Biochemist: The target is a DUF6471 domain-containing protein from an unclassified Phenylobacterium, possibly just one domain of it.

Target sequence: MQNWTDMPHRIIRTEMTKRGINYAGLVERFARIGIIENERSLRNKVARSTFSATFMLQCMVAMDMMVLDLGGYEMPQPAGPIIAGE

Starting minibinder: MFETFEEFEAWAESVSVPPRVKRLAIRMVEVASNFLRRVEEAGGGDSEEAEEMRRFARRAFRDALREAGDLLDDYLRNQ

Predicted complex (target, then binder):
């Protein structure tokens, strides 16, 4: 599994958890920004191994992710010593 | 065609659309711009994974420019 494929997925799932937003809540937030989705569709899109850049954008806007702290997510790092937590 | 969030914002501020529509368009581009900036600041050097993430963030930004621009253009055409 490629790390970059997981990064957008991990960011969105982590933000949903931090904000207490389930998929029904995400449907409501999408509707607030004019995007009609259903819970099953969103669950499928978030569960995919790849994220479209457009879907990532929609999620970020829907959850008002204006201030994103990527330091809290494990960003892809060059191959080499990954010594964090050791 | 806009290159930066600041160029888009300046244009969006100049068009005659309802404040709610204007704010949404600006928010879309600003969120994508911030995401791209944070991905670039996080670094990762020349790793394939880091470069793929940067490409993904750049695509999200270009998509935001297109979608937000279309939103405002569509409103202006329907006045």
């Amino acid at each position: 599994m490629q790390n970059w494929t997981d990064m957008p997925h991990r960011i969105i799932r982590t933000e949903m958890t931090k904000r207490g937003i389930n998929y029904a809540g995400l449907v409501e937030r999408f509707a607030r920004i004019g995007i009609i989705e259903n819970e099953r569709s969103l669950r499928n899109k978030v569960a995919r191994s790849t994220f479209s850049a457009t879907f990532m954008l929609q999620c970020m806007v829907a959850m008002d992710m204006m201030v994103l702290d990527l330091g809290g997510y494990e960003m892809p790092q060059p191959a080499g010593p990954i010594i964090a937590g050791e | 065609m806009f290159e930066t969030f600041e160029e888009f914002e300046a244009w969006a501020e100049s068009v005659s659309v309802p404040p709610r529509v204007k704010r949404l368009a600006i928010r879309m581009v600003e969120v994508a711009s911030n995401f791209l900036r944070r991905v670039e600041e996080a670094g990762g050097g020349d790793s394939e994974e880091a470069e793929e993430m940067r490409r993904f963030a750049r695509r999200a930004f270009r998509d935001a420019l297109r979608e937000a621009g279309d939103l405002l253009d569509d409103y202006l055409r329907n006045q």

What is the site like?

Structural biologist: It is a largely hydrophobic surface of helices and loops, which the binder meets with its second and third helices. Every structure and binding outcome here is computed, not measured.

Biochemist: The binder's Arg20, in helix 2, has no steady target contact. In the model, does R20F tighten or loosen the complex?

Structural biologist: It loosens the modelled complex greatly, leaving no reliable pose. The contacts don't explain why.

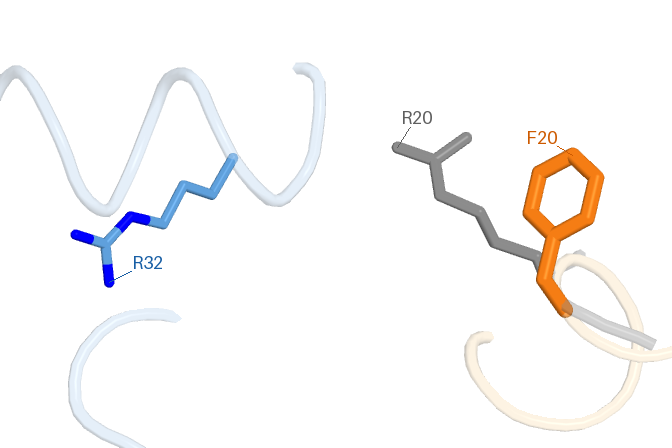
R20F laid onto the earlier pose near the target's Arg32, with the old side chain gray, the new one orange and target residues blue. Only one of the repeated predictions is pictured each time, with dashes for its possible hydrogen bonds; some don't hold up in repeat predictions, and the text doesn't count them.

Biochemist: Binder Arg27, in helix 2, forms a salt bridge with the target's Asp64, hydrogen-bonds to the Val61 backbone and touches Val61 and Met66. After R27K, does predicted binding go down?

Structural biologist: No, it stays about level. Lysine loses Met66 but keeps the salt bridge and hydrogen bond, so either positive side chain seems to serve. Arg27 stays.

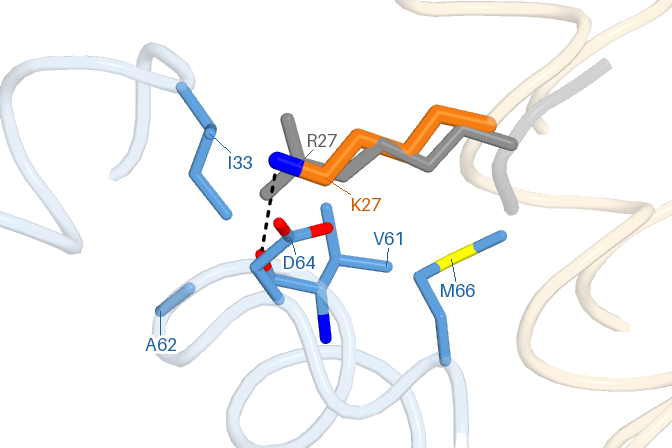
R27K beside the target's Val61, Asp64 and Met66.

Biochemist: Binder Ala60, in helix 3, only grazes the target's Ala53 and Leu57. Would A60V count as affinity-maturing?

Structural biologist: Yes, predicted affinity improves. Valine rests against the target's Ala53, Met56 and Leu57, probably filling hydrophobic space that alanine leaves open. This candidate becomes the best design so far.

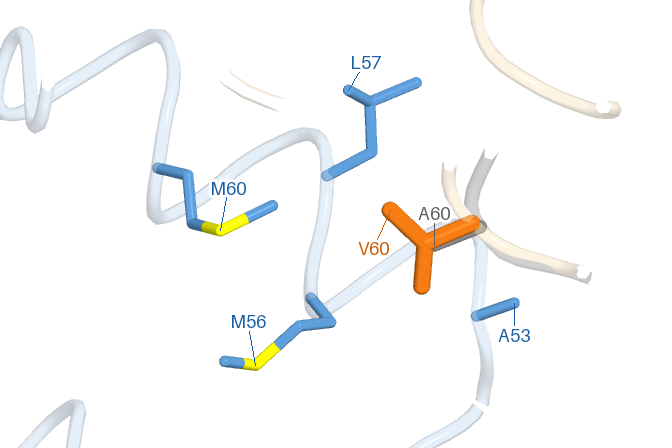
A60V among the target's Ala53, Met56 and Leu57.

Biochemist: Binder Met53, in helix 3, contacts the target's Trp4, Met7 and Pro8. Is M53F favourable or unfavourable for binding?

Structural biologist: Favourable, by prediction, and it is carried forward. Phenylalanine keeps those partners and adds the target's Met75, which binder Ala42 also touches. A rigid, flat ring may fill this hydrophobic hollow better than flexible methionine.

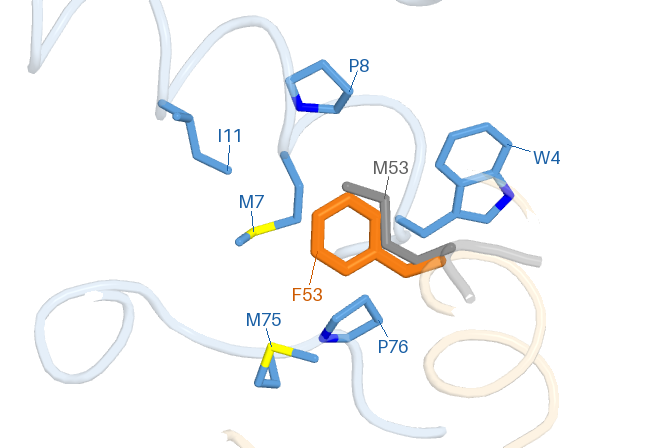
M53F with the target's Trp4, Met7, Pro8 and Met75.

Biochemist: Binder Val60 now sits against the target's Ala53, Met56 and Leu57. Does V60G weaken or strengthen binding?

Structural biologist: It sharply weakens predicted binding, so valine stays. Glycine merely brushes the target's Ala53. It probably leaves a gap, and its flexibility may also destabilise the helix.

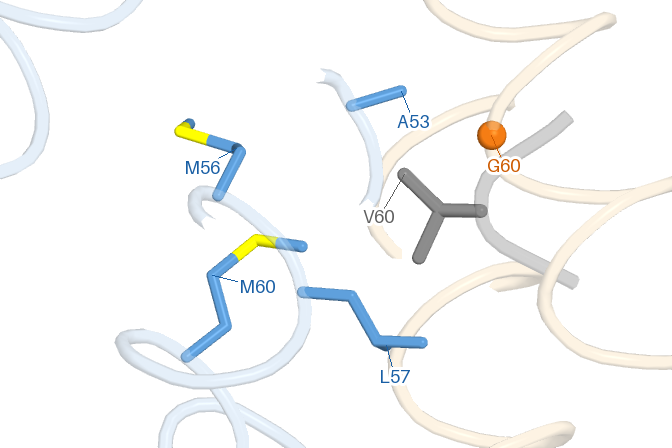
V60G near the target's Ala53, Met56 and Leu57.

Biochemist: Binder Phe53 touches the target's Trp4, Met7, Pro8 and Met75. Which binds more tightly, F53R or the best design so far?

Structural biologist: The best design so far, by a wide predicted margin. Arginine holds only Trp4, and binder Arg27 loses its salt bridge. A charge is likely costly among these nonpolar neighbours.

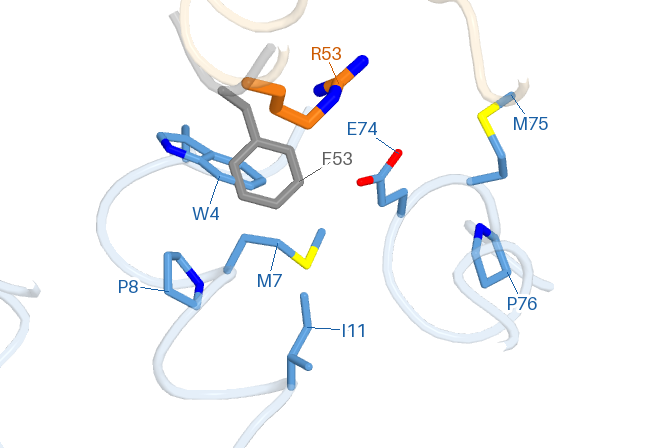
F53R with the target's Trp4, Met7, Pro8 and Met75.

Biochemist: Binder Asp63, in helix 3, hydrogen-bonds to the target's Thr54. Does D63H tighten or loosen the modelled complex?

Structural biologist: Neither appreciably, so aspartate stays. Histidine keeps the bond and leans on Thr54, while binder Leu24 and Val39 lose their contacts. The hydrogen bond apparently needs no negative charge.

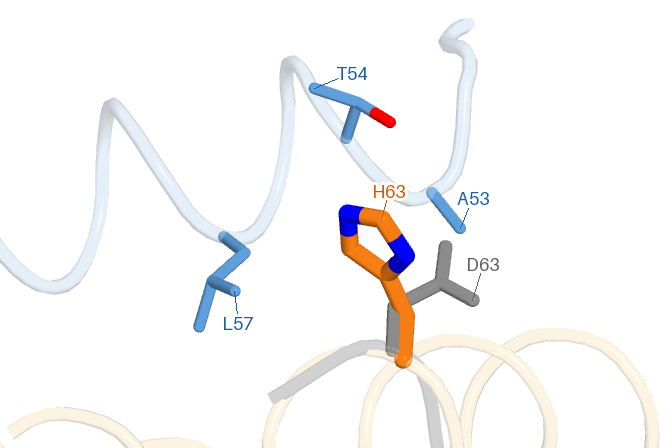
D63H beside the target's Thr54.

Biochemist: Binder Gly43, in the loop between helices 2 and 3, makes no lasting target contact. After G43F, does binding drop?

Structural biologist: No, it is predicted to rise, making this the best design so far. The ring reaches the target's Met7, Leu70, Tyr73, Glu74 and Met75. Binder Glu49 gains contact with Met75 and a hydrogen bond to the Trp4 backbone. Covering more nonpolar surface probably outweighs the packing lost from binder Arg27 to Val61 and binder Ala42 to Met75.

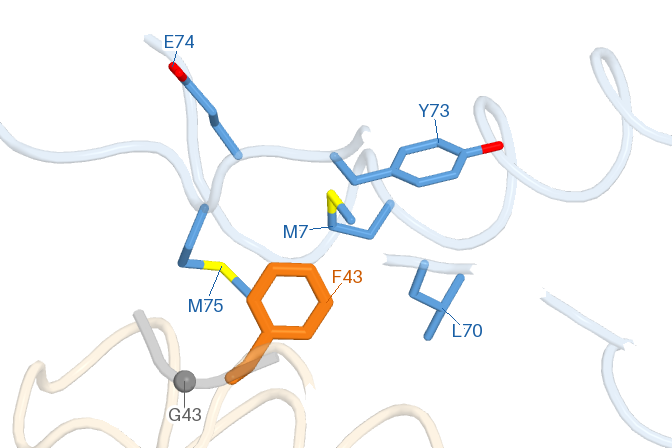
G43F with the target's Met7, Leu70, Tyr73, Glu74 and Met75.

Biochemist: In this design, binder Arg27 still engages the target's Asp64, Met66 and Val61 backbone. Would R27K mature affinity here?

Structural biologist: No, computed affinity stays roughly flat, and arginine remains. Lysine keeps only the Asp64 salt bridge, suggesting that the other contacts add little.

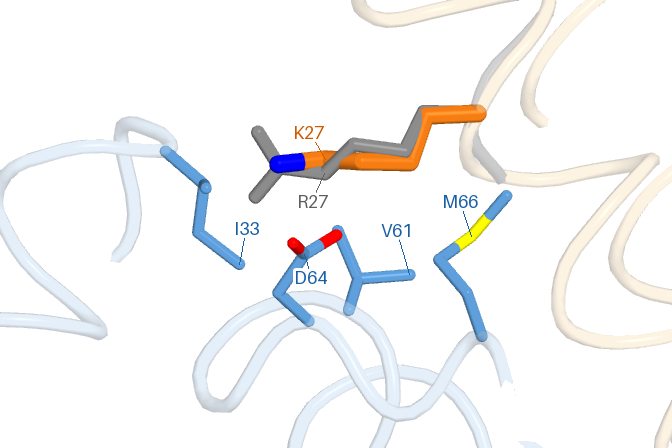
R27K near the target's Val61, Asp64 and Met66.

Biochemist: Binder Glu52, in helix 3, lies against the target's Trp4. Is E52G favourable or unfavourable?

Structural biologist: It looks neutral in the prediction and isn't kept. Glycine hardly reaches Trp4, and binder Glu49 stops packing there too, so these contacts are probably peripheral.

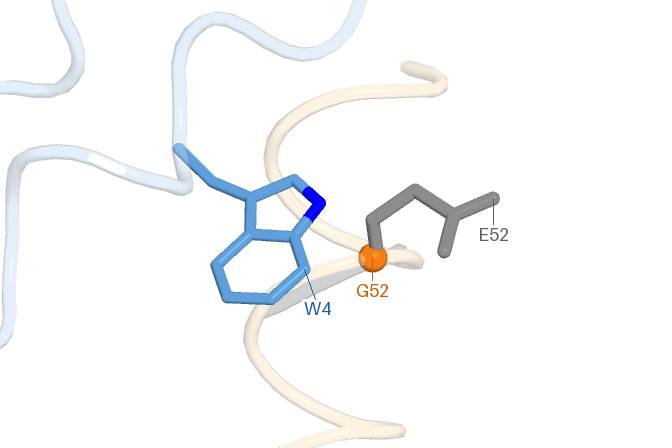
E52G beside the target's Trp4.

Biochemist: Binder Val39, in helix 2, touches the target's Leu70. Does V39K weaken or strengthen binding?

Structural biologist: It greatly weakens modelled binding, so valine stays. The pose shifts, with lysine just skimming the target's Ile11. Binder Leu24 loses Ile33, Ala42 loses Leu70, and Arg38 loses its hydrogen bond to the Leu68 backbone. A long, charged side chain likely cannot settle into this hydrophobic spot.

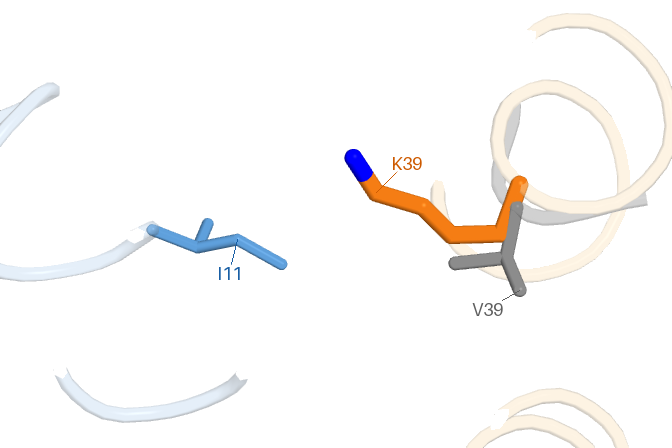
V39K near the target's Ile11, with the old binder laid onto the new pose.

Biochemist: Binder Glu49, in helix 3, touches the target's Asn3, Trp4 and Met75 and hydrogen-bonds to the Trp4 backbone. Which binds more tightly, E49A or the best design so far?

Structural biologist: They look equivalent in the model, so glutamate remains. Alanine keeps only Met75, and binder Phe43 loses the target's Glu74. The hydrogen bond seems dispensable, perhaps because water can replace it.

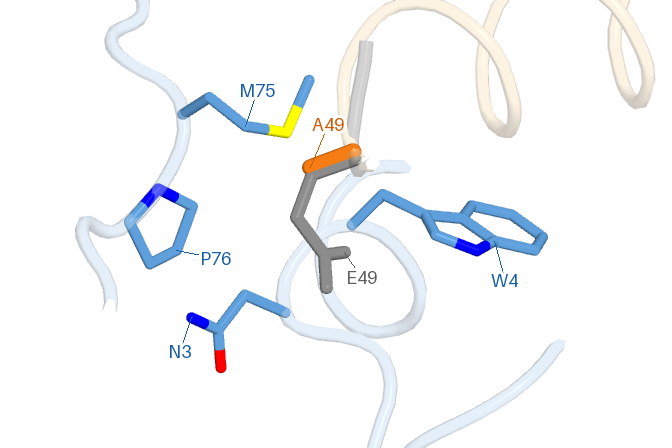
E49A with the target's Asn3, Trp4 and Met75.

Biochemist: Back to binder Phe53, against the target's Trp4, Met7, Pro8 and Met75. Does F53S tighten or loosen the complex?

Structural biologist: It loosens the modelled complex substantially and is dropped. Serine touches only Trp4. Binder Phe35 and Phe43 pick up Trp4, but Phe43 loses Tyr73 and Glu74. A small polar residue presumably leaves the hollow unfilled.

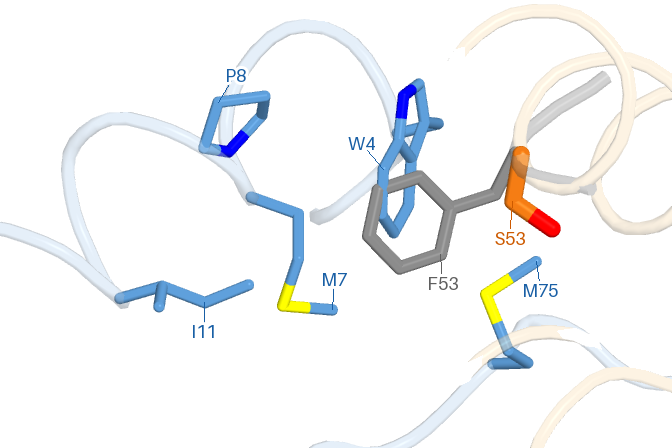
F53S with the target's Trp4, Met7, Pro8 and Met75.

Biochemist: With F53W, replacing the same ring among the same partners, does binding go down?

Structural biologist: Yes, steeply in the prediction, so phenylalanine stays. Tryptophan keeps the target's Trp4 and Met7 but loses Pro8 and Met75, while binder Phe43 loses Met7 and Leu70. The larger ring may crowd the hollow. Taken together, the variants here suggest a need for a nonpolar side chain of limited size.

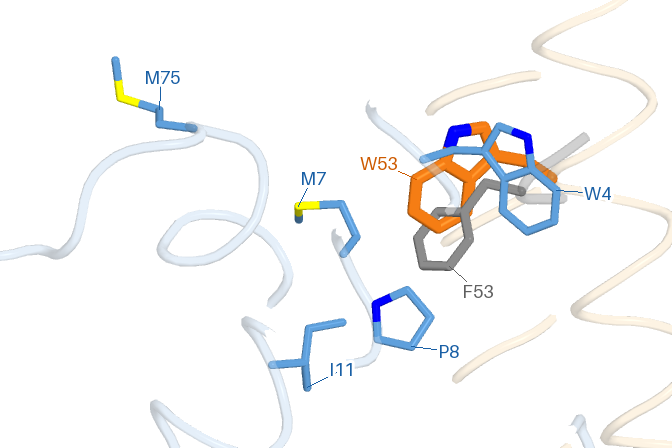
F53W with the target's Trp4, Met7, Pro8 and Met75.

Biochemist: Binder Glu30, in helix 2, rests on the target's Met66. Would E30Q be affinity-maturing?

Structural biologist: No, predicted affinity hardly moves, and glutamate stays. Glutamine makes the same contact, which probably depends on shape more than charge.

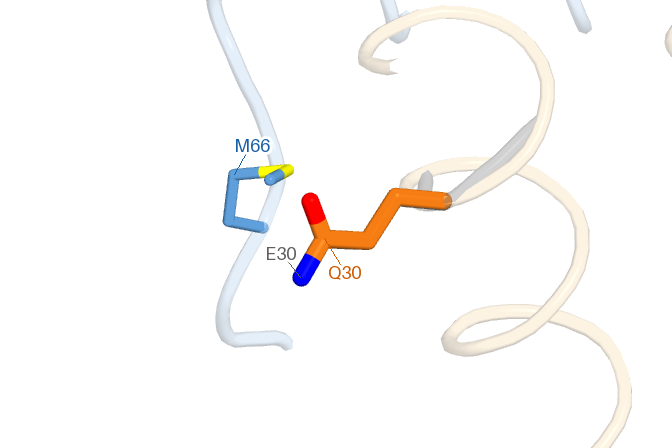
E30Q beside the target's Met66.

Biochemist: Binder Phe56, in helix 3, contacts the target's Trp4, Pro8, Phe51, Ser52, Ala53 and Met56. Is F56V favourable or unfavourable?

Structural biologist: Strongly unfavourable in the model, with no dependable pose, so it is dropped. Valine is hydrophobic but probably too short to span the surface that the ring covers.

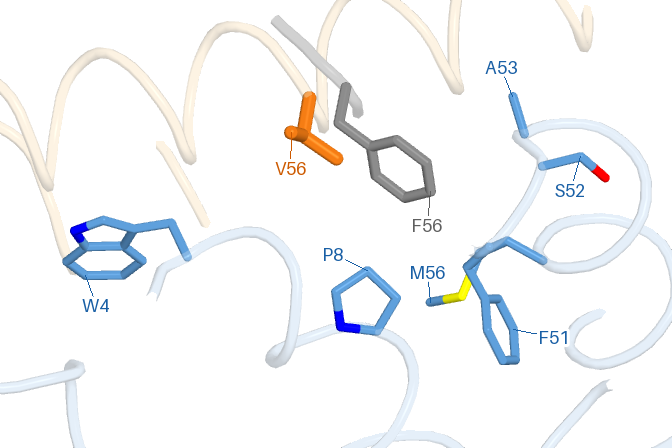
F56V with the target's Trp4, Pro8, Phe51, Ser52, Ala53 and Met56.

Biochemist: Which design comes out best overall?

Structural biologist: The one carrying G43F+M53F+A60V. It is predicted to bind far better than the start, with a confidently modelled interface.

Final sequence: MFETFEEFEAWAESVSVPPRVKRLAIRMVEVASNFLRRVEEAFGGDSEEAEEFRRFARRVFRDALREAGDLLDDYLRNQ

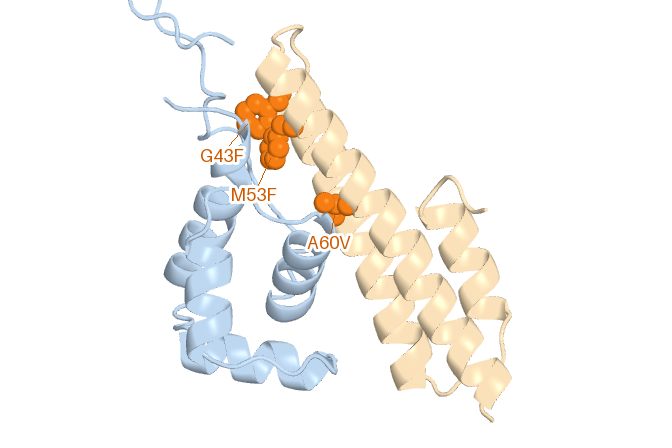
The whole final complex, with the target pale blue, the binder pale orange and the side chains that differ from the start as orange spheres.

Biochemist: So what does this target want from a binder?

Structural biologist: The predictions favour well-fitted hydrophobic packing. That means phenylalanine at binder position 53 by the target's Trp4, Met7, Pro8 and Met75, at 56 across Trp4, Pro8 and Phe51 to Ala53, and at 43 toward Leu70, Tyr73 and Met75. Valine suits binder position 60, against the target's Ala53, Met56 and Leu57, and position 39, against Leu70. Binder Met28, Val31 and Phe35 extend this nonpolar face, though they are untested.

The polar positions look more forgiving. Binder position 27 accepts arginine or lysine opposite the target's Asp64, position 63 accepts aspartate or histidine, and 30, 49 and 52 each tolerate the substitution tried.

The predictions argue against putting a positive charge at binder position 39 or 53, shrinking 53, 56 or 60, enlarging 53 to tryptophan, or replacing Arg20 with phenylalanine, even though that arginine has no steady target contact.